Scientist: The target is a colicin immunity protein from Acinetobacter: MLRNIDKIVLDKLYFILENEIFDYRIVAKEAYLIRLDMDYLELSEDLQNLIDELIGMDTGEEGEFSLTKDEIIAKINSIENLR

The starting binder is a nanobody: QVQLVESGGGLVQPGGSLRLSCAASGFSDPNIVVFWMGWFRQAPGQGLEAVAVIFISTGRLYYADSVKGRFTISRDNSKNTLYLQMNSLRAEDTAVYYCAALVMDRGLGGGLLPYWGQGTLVTVSS

Modelled complex:
């Protein structure tokens, strides 16, 4: 069941991903900022887990740990479909 | 304080197997968040190479193409121990292997820092 705060975070992620150039470092940075927000603990468990995974993308030298843009979109869609 | 200690390295013949262990301490601190753990290696004169990584929150695995099908990363949550099972070893696997973890310490302003073990040498030679 998605709460309004979950939808706000998912919309932010979609906005970042709909930029013309996918950059896993920007996605990881935004995930990190979401993680520091006090409201993070109110997010659904699946969304918290996705946020934590996205943070980890920015520590390979050439993005070798990164999910692709399509993989991230698929994870977001899966979370939205679990109402 | 987060600490990582590797063990299990040694000399092995080509085609042989080794199992590396990484004992982690300090993860029970409620201010500590671990995002991934993994194994990296450095052969003489080469840079660091990520060998295998496990993402803690989702369980997603990463493997370098050179080790897929031969190496398996696993984790024992009850002991905070990371493993690397290395099978069908080749001379090119010779390297110092490091355990690493990406950690956030919420009590120290939330910075992200990788922590590294001391390394364990794996030599694959006849």
């Amino acid at each position: 069941m998605l709460r309004n705060i979950d939808k706000i975070v998912l919309d932010k992620l979609y906005f970042i991903l709909e930029n013309e150039i996918f950059d896993y470092r920007i996605v990881a940075k935004e995930a990190y900022l979401i993680r520091l927000d006090m409201d993070y603990l109110e997010l659904s468990e699946d969304l918290q887990n996705l946020i934590d995974e996205l943070i980890g993308m920015d520590t390979g030298e050439e993005g070798e740990f990164s999910l692709t843009k399509d993989e991230i979109i698929a994870k977001i869609n899966s979370i939205e479909n679990l109402r | 304080q987060v600490q990582l200690v590797e063990s299990g390295g040694g000399l092995v013949q080509p085609g042989g197997s080794l199992r590396l262990s990484c004992a982690a301490s300090g993860f029970s601190d409620p201010n500590i968040v671990v995002f991934w753990m993994g194994w990296f290696r450095q052969a003489p004169g080469q840079g660091l190479e990520a060998v295998a990584v496990i993402f803690i929150s989702t369980g997603r695995l990463y493997y370098a193409d050179s080790v897929k099908g031969r190496f398996t990363i696993s984790r024992d949550n009850s002991k905070n121990t990371l493993y690397l099972q290395m099978n069908s070893l080749r001379a090119e696997d010779t390297a110092v292997y490091y355990c690493a973890a990406l950690v956030m310490d919420r009590g120290l302003g939330g910075g992200l820092l990788p922590y590294w073990g001391q390394g364990t040498l794996v030599t694959v030679s006849s």

Where do they meet?

Colleague: On the target's helices, around Y32, R35 and L36 and from N49 to M57, and on loop residues T59 and E64 to L67. Numbering runs sequentially along each chain, without an antibody scheme. All structures and binding outcomes here are computed, and none is measured.

Scientist: The first step is L112F, in the binder's CDR3. The leucine rests against target Y32 and I55. What does a ring do there?

Colleague: It is computed to be highly unfavorable. No reliable pose emerges, so I can only infer that the ring is too bulky for that space.

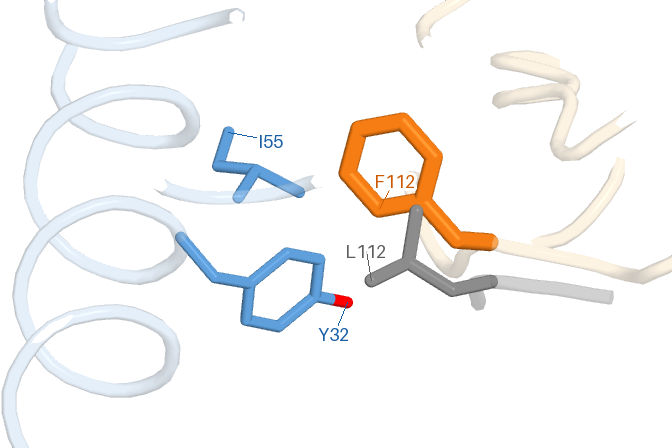
L112F overlaid on the earlier pose near Y32 and I55, with the old side chain gray, the new one orange and target residues blue. Here and below, any dashes link polar atoms that lie close in one sampled model; a bond that most other predictions lack is treated as absent in the text.

Scientist: In CDR1, W36 contacts target G56, T59 and F65, with hydrogen bonds to T59 and the G56 backbone. What about W36N?

Colleague: The calculation strongly disfavors it, and the binder's placement becomes uncertain. Asparagine can form hydrogen bonds, but probably lacks the indole's reach and broad surface.

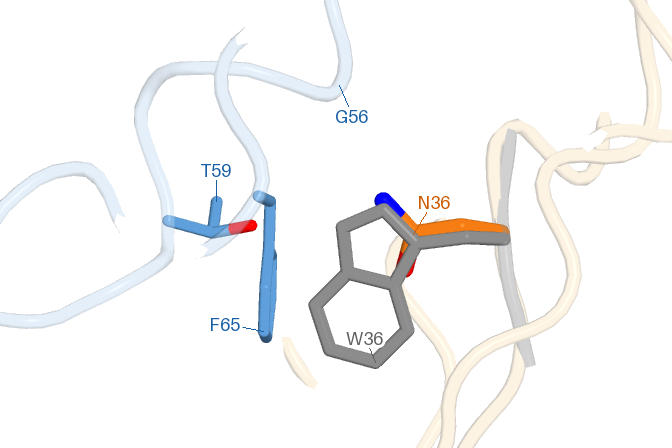
W36N overlaid on the earlier pose, with target G56, T59 and F65.

Scientist: S57 in CDR2 touches target N49 and hydrogen-bonds to its backbone. How does S57Q fare?

Colleague: It is a poorer predicted binder, with no dependable pose. A longer side chain may overshoot the backbone contact that serine makes.

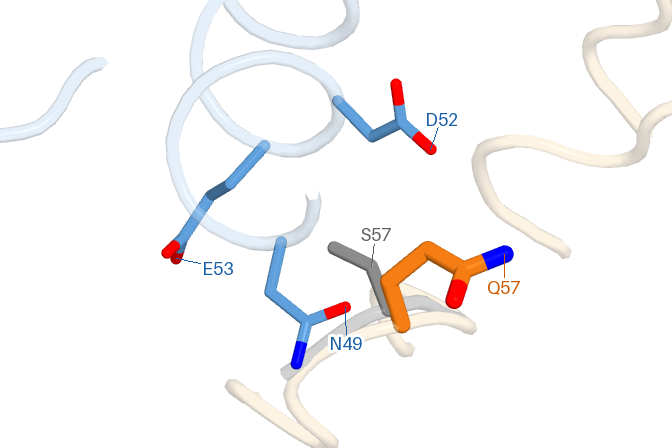
S57Q beside target N49, D52 and E53.

Scientist: F35 in CDR1 lies against target D52 and I55. What happens with F35T?

Colleague: Binding is far less likely, by the model, and the complex is poorly defined. Threonine is presumably too short or too polar to cover I55.

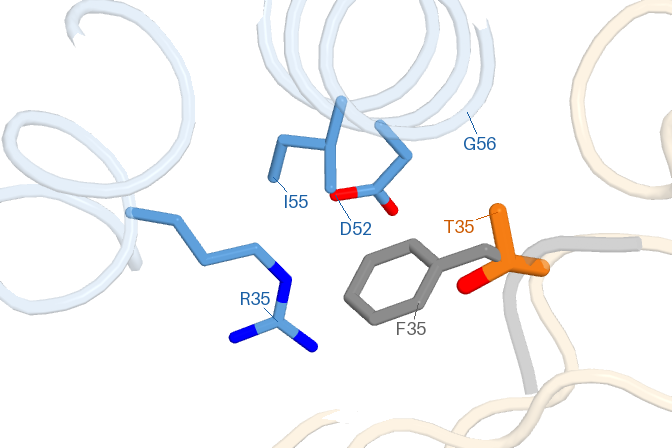
F35T with target R35, D52, I55 and G56.

Scientist: G111 in CDR3 only grazes target Y32. And G111S?

Colleague: That is predicted to be advantageous, and becomes the best design so far. Serine also just brushes Y32, so the contacts don't explain the gain.

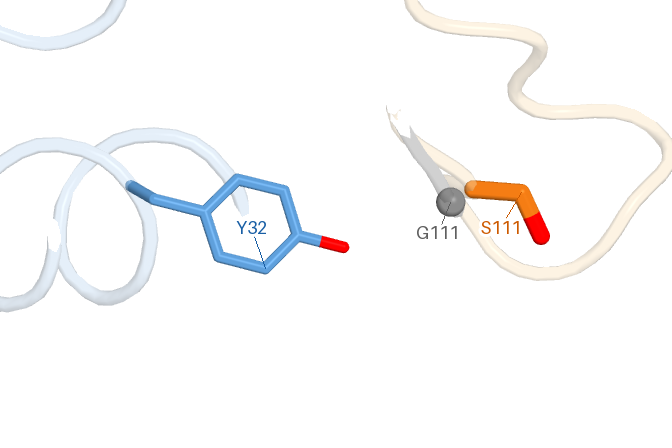
G111S near target Y32.

Scientist: With G111S in place, the next step is F35L, again replacing the ring that meets target D52 and I55.

Colleague: The calculation favors it, so G111S+F35L carries forward. Leucine keeps the I55 contact. Binder Y62 gains a hydrogen bond to target E64, while binder V33 loses its packing against target R35, and binder W36 its packing against G56 and T59. Considering threonine too, the position seems to need a sizable hydrophobic group, though not an aromatic one.

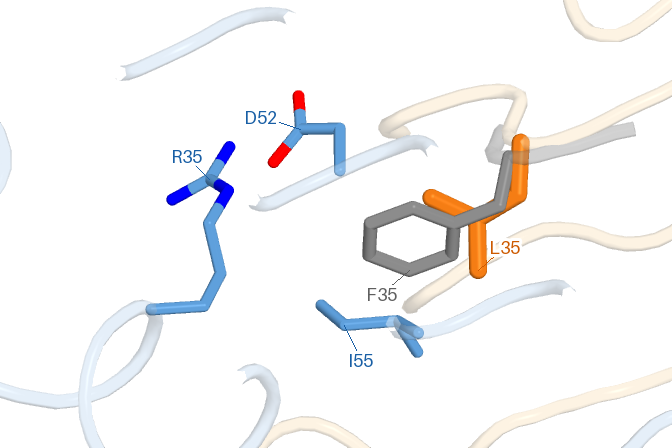
F35L with target R35, D52 and I55.

Scientist: F55 in CDR2 now sits against target G56 and F65. What does F55A do?

Colleague: It is predicted to be severely damaging. No trustworthy pose remains, perhaps because a methyl group leaves most of the ring's space empty.

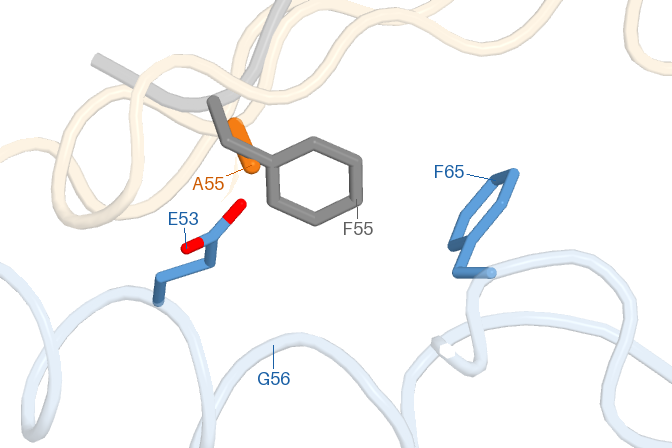
F55A overlaid on the earlier pose, with target E53, G56 and F65.

Scientist: R60 in CDR2 contacts target E53 and L67, forming a salt bridge with E53 and a hydrogen bond to the F65 backbone. What about R60K?

Colleague: That is a much poorer predicted binder, whose position is uncertain. Charge alone seems insufficient: arginine's flat guanidinium can engage several partners across a span that lysine's amine cannot.

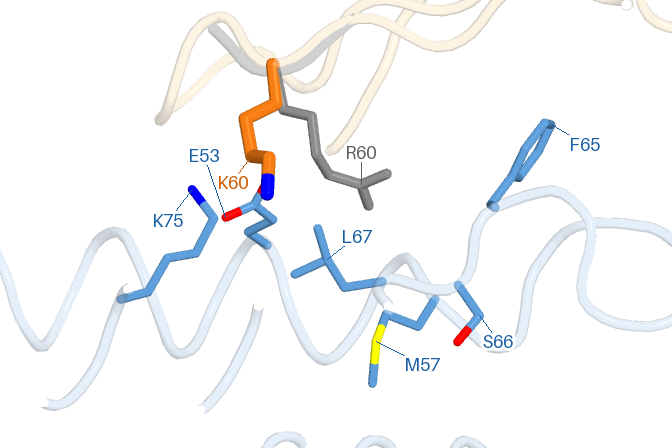
R60K overlaid on the earlier pose, with target residues including E53, F65 and L67.

Scientist: F55Y adds a hydroxyl to the binder ring that touches target G56 and F65. How does it compare?

Colleague: It is heavily disfavored by the calculation, and has no reliable pose to inspect. The hydroxyl may crowd the target or be buried without a partner.

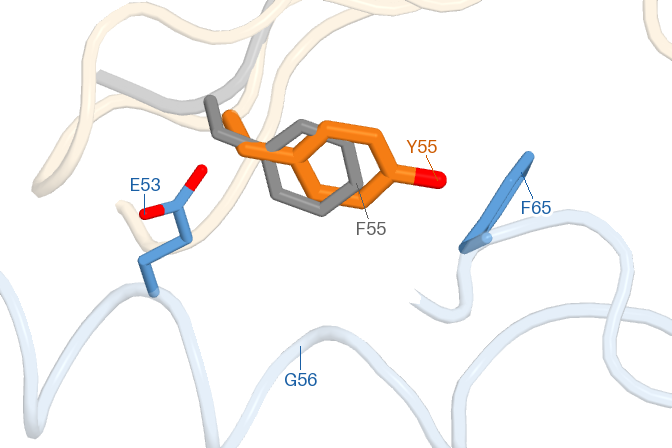
F55Y overlaid on the earlier pose, with target E53, G56 and F65.

Scientist: T58 in CDR2 nestles against target N49 and E53 and hydrogen-bonds to E53. What follows from T58S?

Colleague: It is computed to be very unfavorable. Serine keeps the hydrogen bond but loses the packing, and binder L35 loses contact with target I55. That suggests threonine's methyl group helps seat the loop.

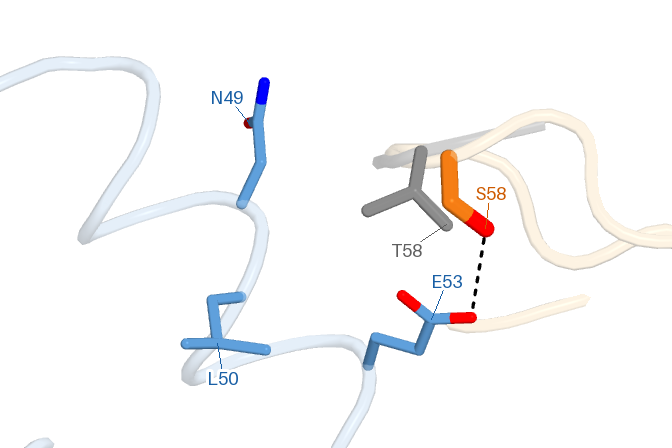
T58S beside target N49, L50 and E53.

Scientist: And R60H, replacing the binder arginine that links target E53, L67 and the F65 backbone?

Colleague: That variant is less likely to bind, by the model. Histidine still touches E53 and L67, and binder F55 picks up E53, but the salt bridge and backbone hydrogen bond disappear. As with lysine, arginine's combination of charge, reach and shape appears to be what is missing.

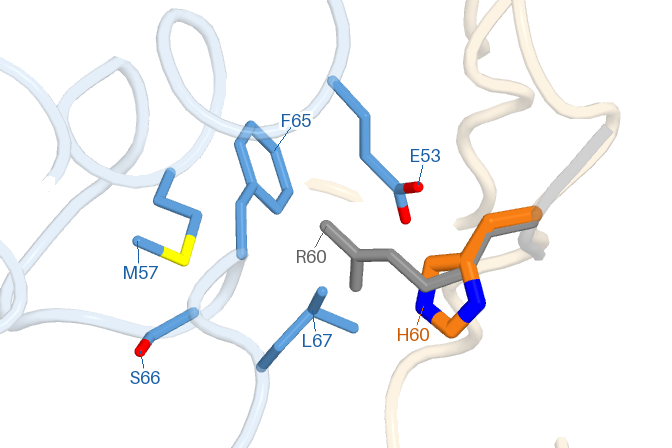
R60H with target residues including E53, F65 and L67.

Scientist: G109 in CDR3 makes only glancing contact with target Y32 and L36. What does G109N change?

Colleague: It is predicted to be tolerated, with no real difference, so the best design so far keeps glycine. Asparagine stays just as peripheral, which probably explains the indifference.

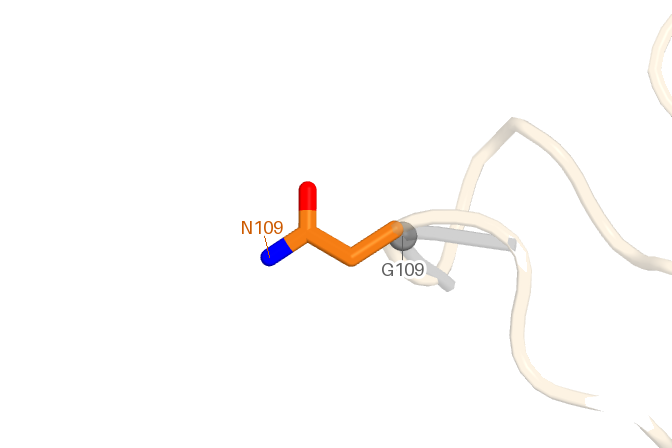
G109N, with no target residue close enough to be drawn.

Scientist: R106 in CDR3 sits near target R35, which is also positive. How does R106F fare?

Colleague: It is computed to be favorable, and joins G111S+F35L. The ring lies against R35, while binder M104 gains contact with target L36, and binder L112 with target I55. The likely benefit is exchanging charge repulsion for packing.

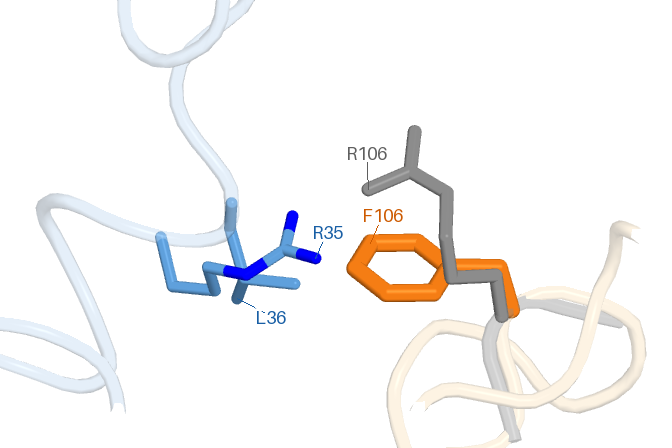
R106F beside target R35 and L36.

Scientist: On that background, S57R replaces the binder serine that hydrogen-bonds to the backbone of target N49. What is the result?

Colleague: A far poorer predicted binder. Arginine touches target Q48, N49 and D52, hydrogen-bonds to N49 and forms a salt bridge with D52, and binder F55 gains target E53. Those additions don't explain the decline. Taken with glutamine, it suggests that a small residue bonding to the backbone matters more.

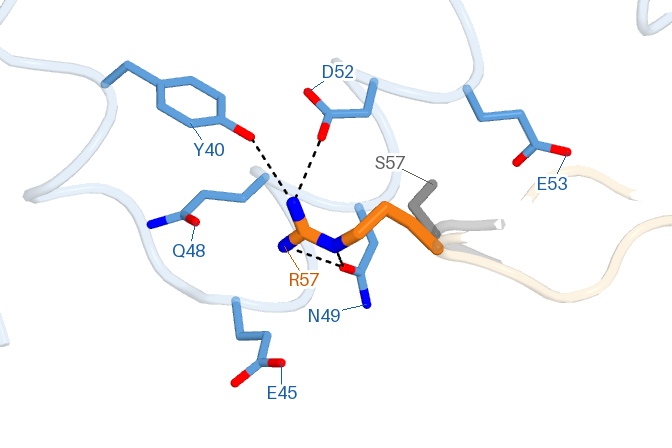
S57R with target residues including Q48, N49, D52 and E53.

Scientist: G110 in CDR3 hydrogen-bonds through its backbone to target Y32. What about G110I?

Colleague: The substitution is predicted to be highly damaging. Isoleucine keeps that bond and adds packing against target Y32 and L36. Binder W36 regains packing against G56 and T59, and binder F40 against F65. However, binder M104 loses target L36, and binder L112 loses Y32. The new side chain may displace its neighbors, or the loop may need glycine's flexibility.

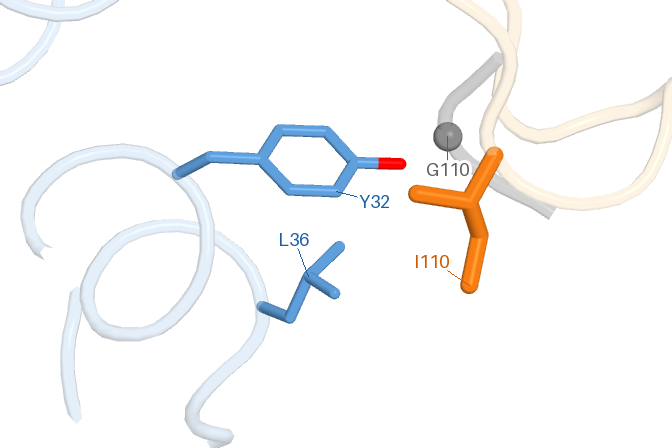
G110I beside target Y32 and L36.

Scientist: F55L puts an aliphatic side chain where the binder's ring meets target G56 and F65. How does that go?

Colleague: The calculation disfavors it by a wide margin. Leucine touches target E53 instead of G56 and F65. Alongside alanine and tyrosine, this points to a need for phenylalanine's particular shape.

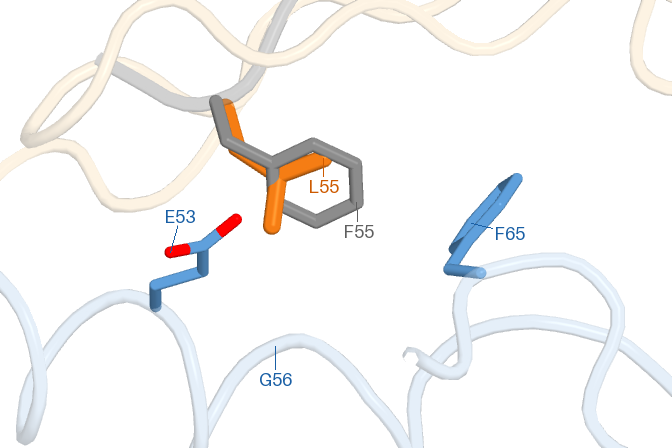
F55L with target E53, G56 and F65.

Scientist: Which design is best overall?

Colleague: F35L+R106F+G111S, a far better predicted binder than the start, with a confidently modelled interface. Its sequence is: QVQLVESGGGLVQPGGSLRLSCAASGFSDPNIVVLWMGWFRQAPGQGLEAVAVIFISTGRLYYADSVKGRFTISRDNSKNTLYLQMNSLRAEDTAVYYCAALVMDFGLGGSLLPYWGQGTLVTVSS

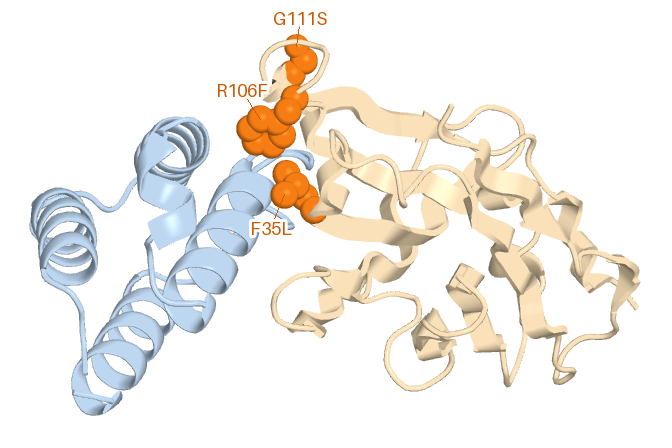
The final complex, with the target pale blue, the binder pale orange and the side chains that differ from the start as orange spheres.

Scientist: So what does this target want from a binder?

Colleague: The predictions favor a closely fitted CDR2: phenylalanine at 55 against target G56 and F65, a small serine at 57 for the N49 backbone, threonine at 58 against N49 and E53, and arginine at 60 joining E53 to the F65 backbone. In CDR1 they favor tryptophan at 36 for target T59 and F65, and leucine at 35 against I55. Binder A50, V53 and Y62 also surround target F65, though no substitution tests them.

In CDR3, they favor phenylalanine at 106 beside target R35, glycine at 110, and leucine at 112 against Y32 and I55. Serine is preferred at 111 for unclear reasons, and 109 accepts asparagine.

By the model, the things to avoid are positive charge beside target R35, extra bulk at binder positions 57, 110 and 112, and short polar residues at 35 and 36. Even conservative substitutions at 55, 58 and 60 are predicted to be costly, and added contacts alone do not make a better predicted binder.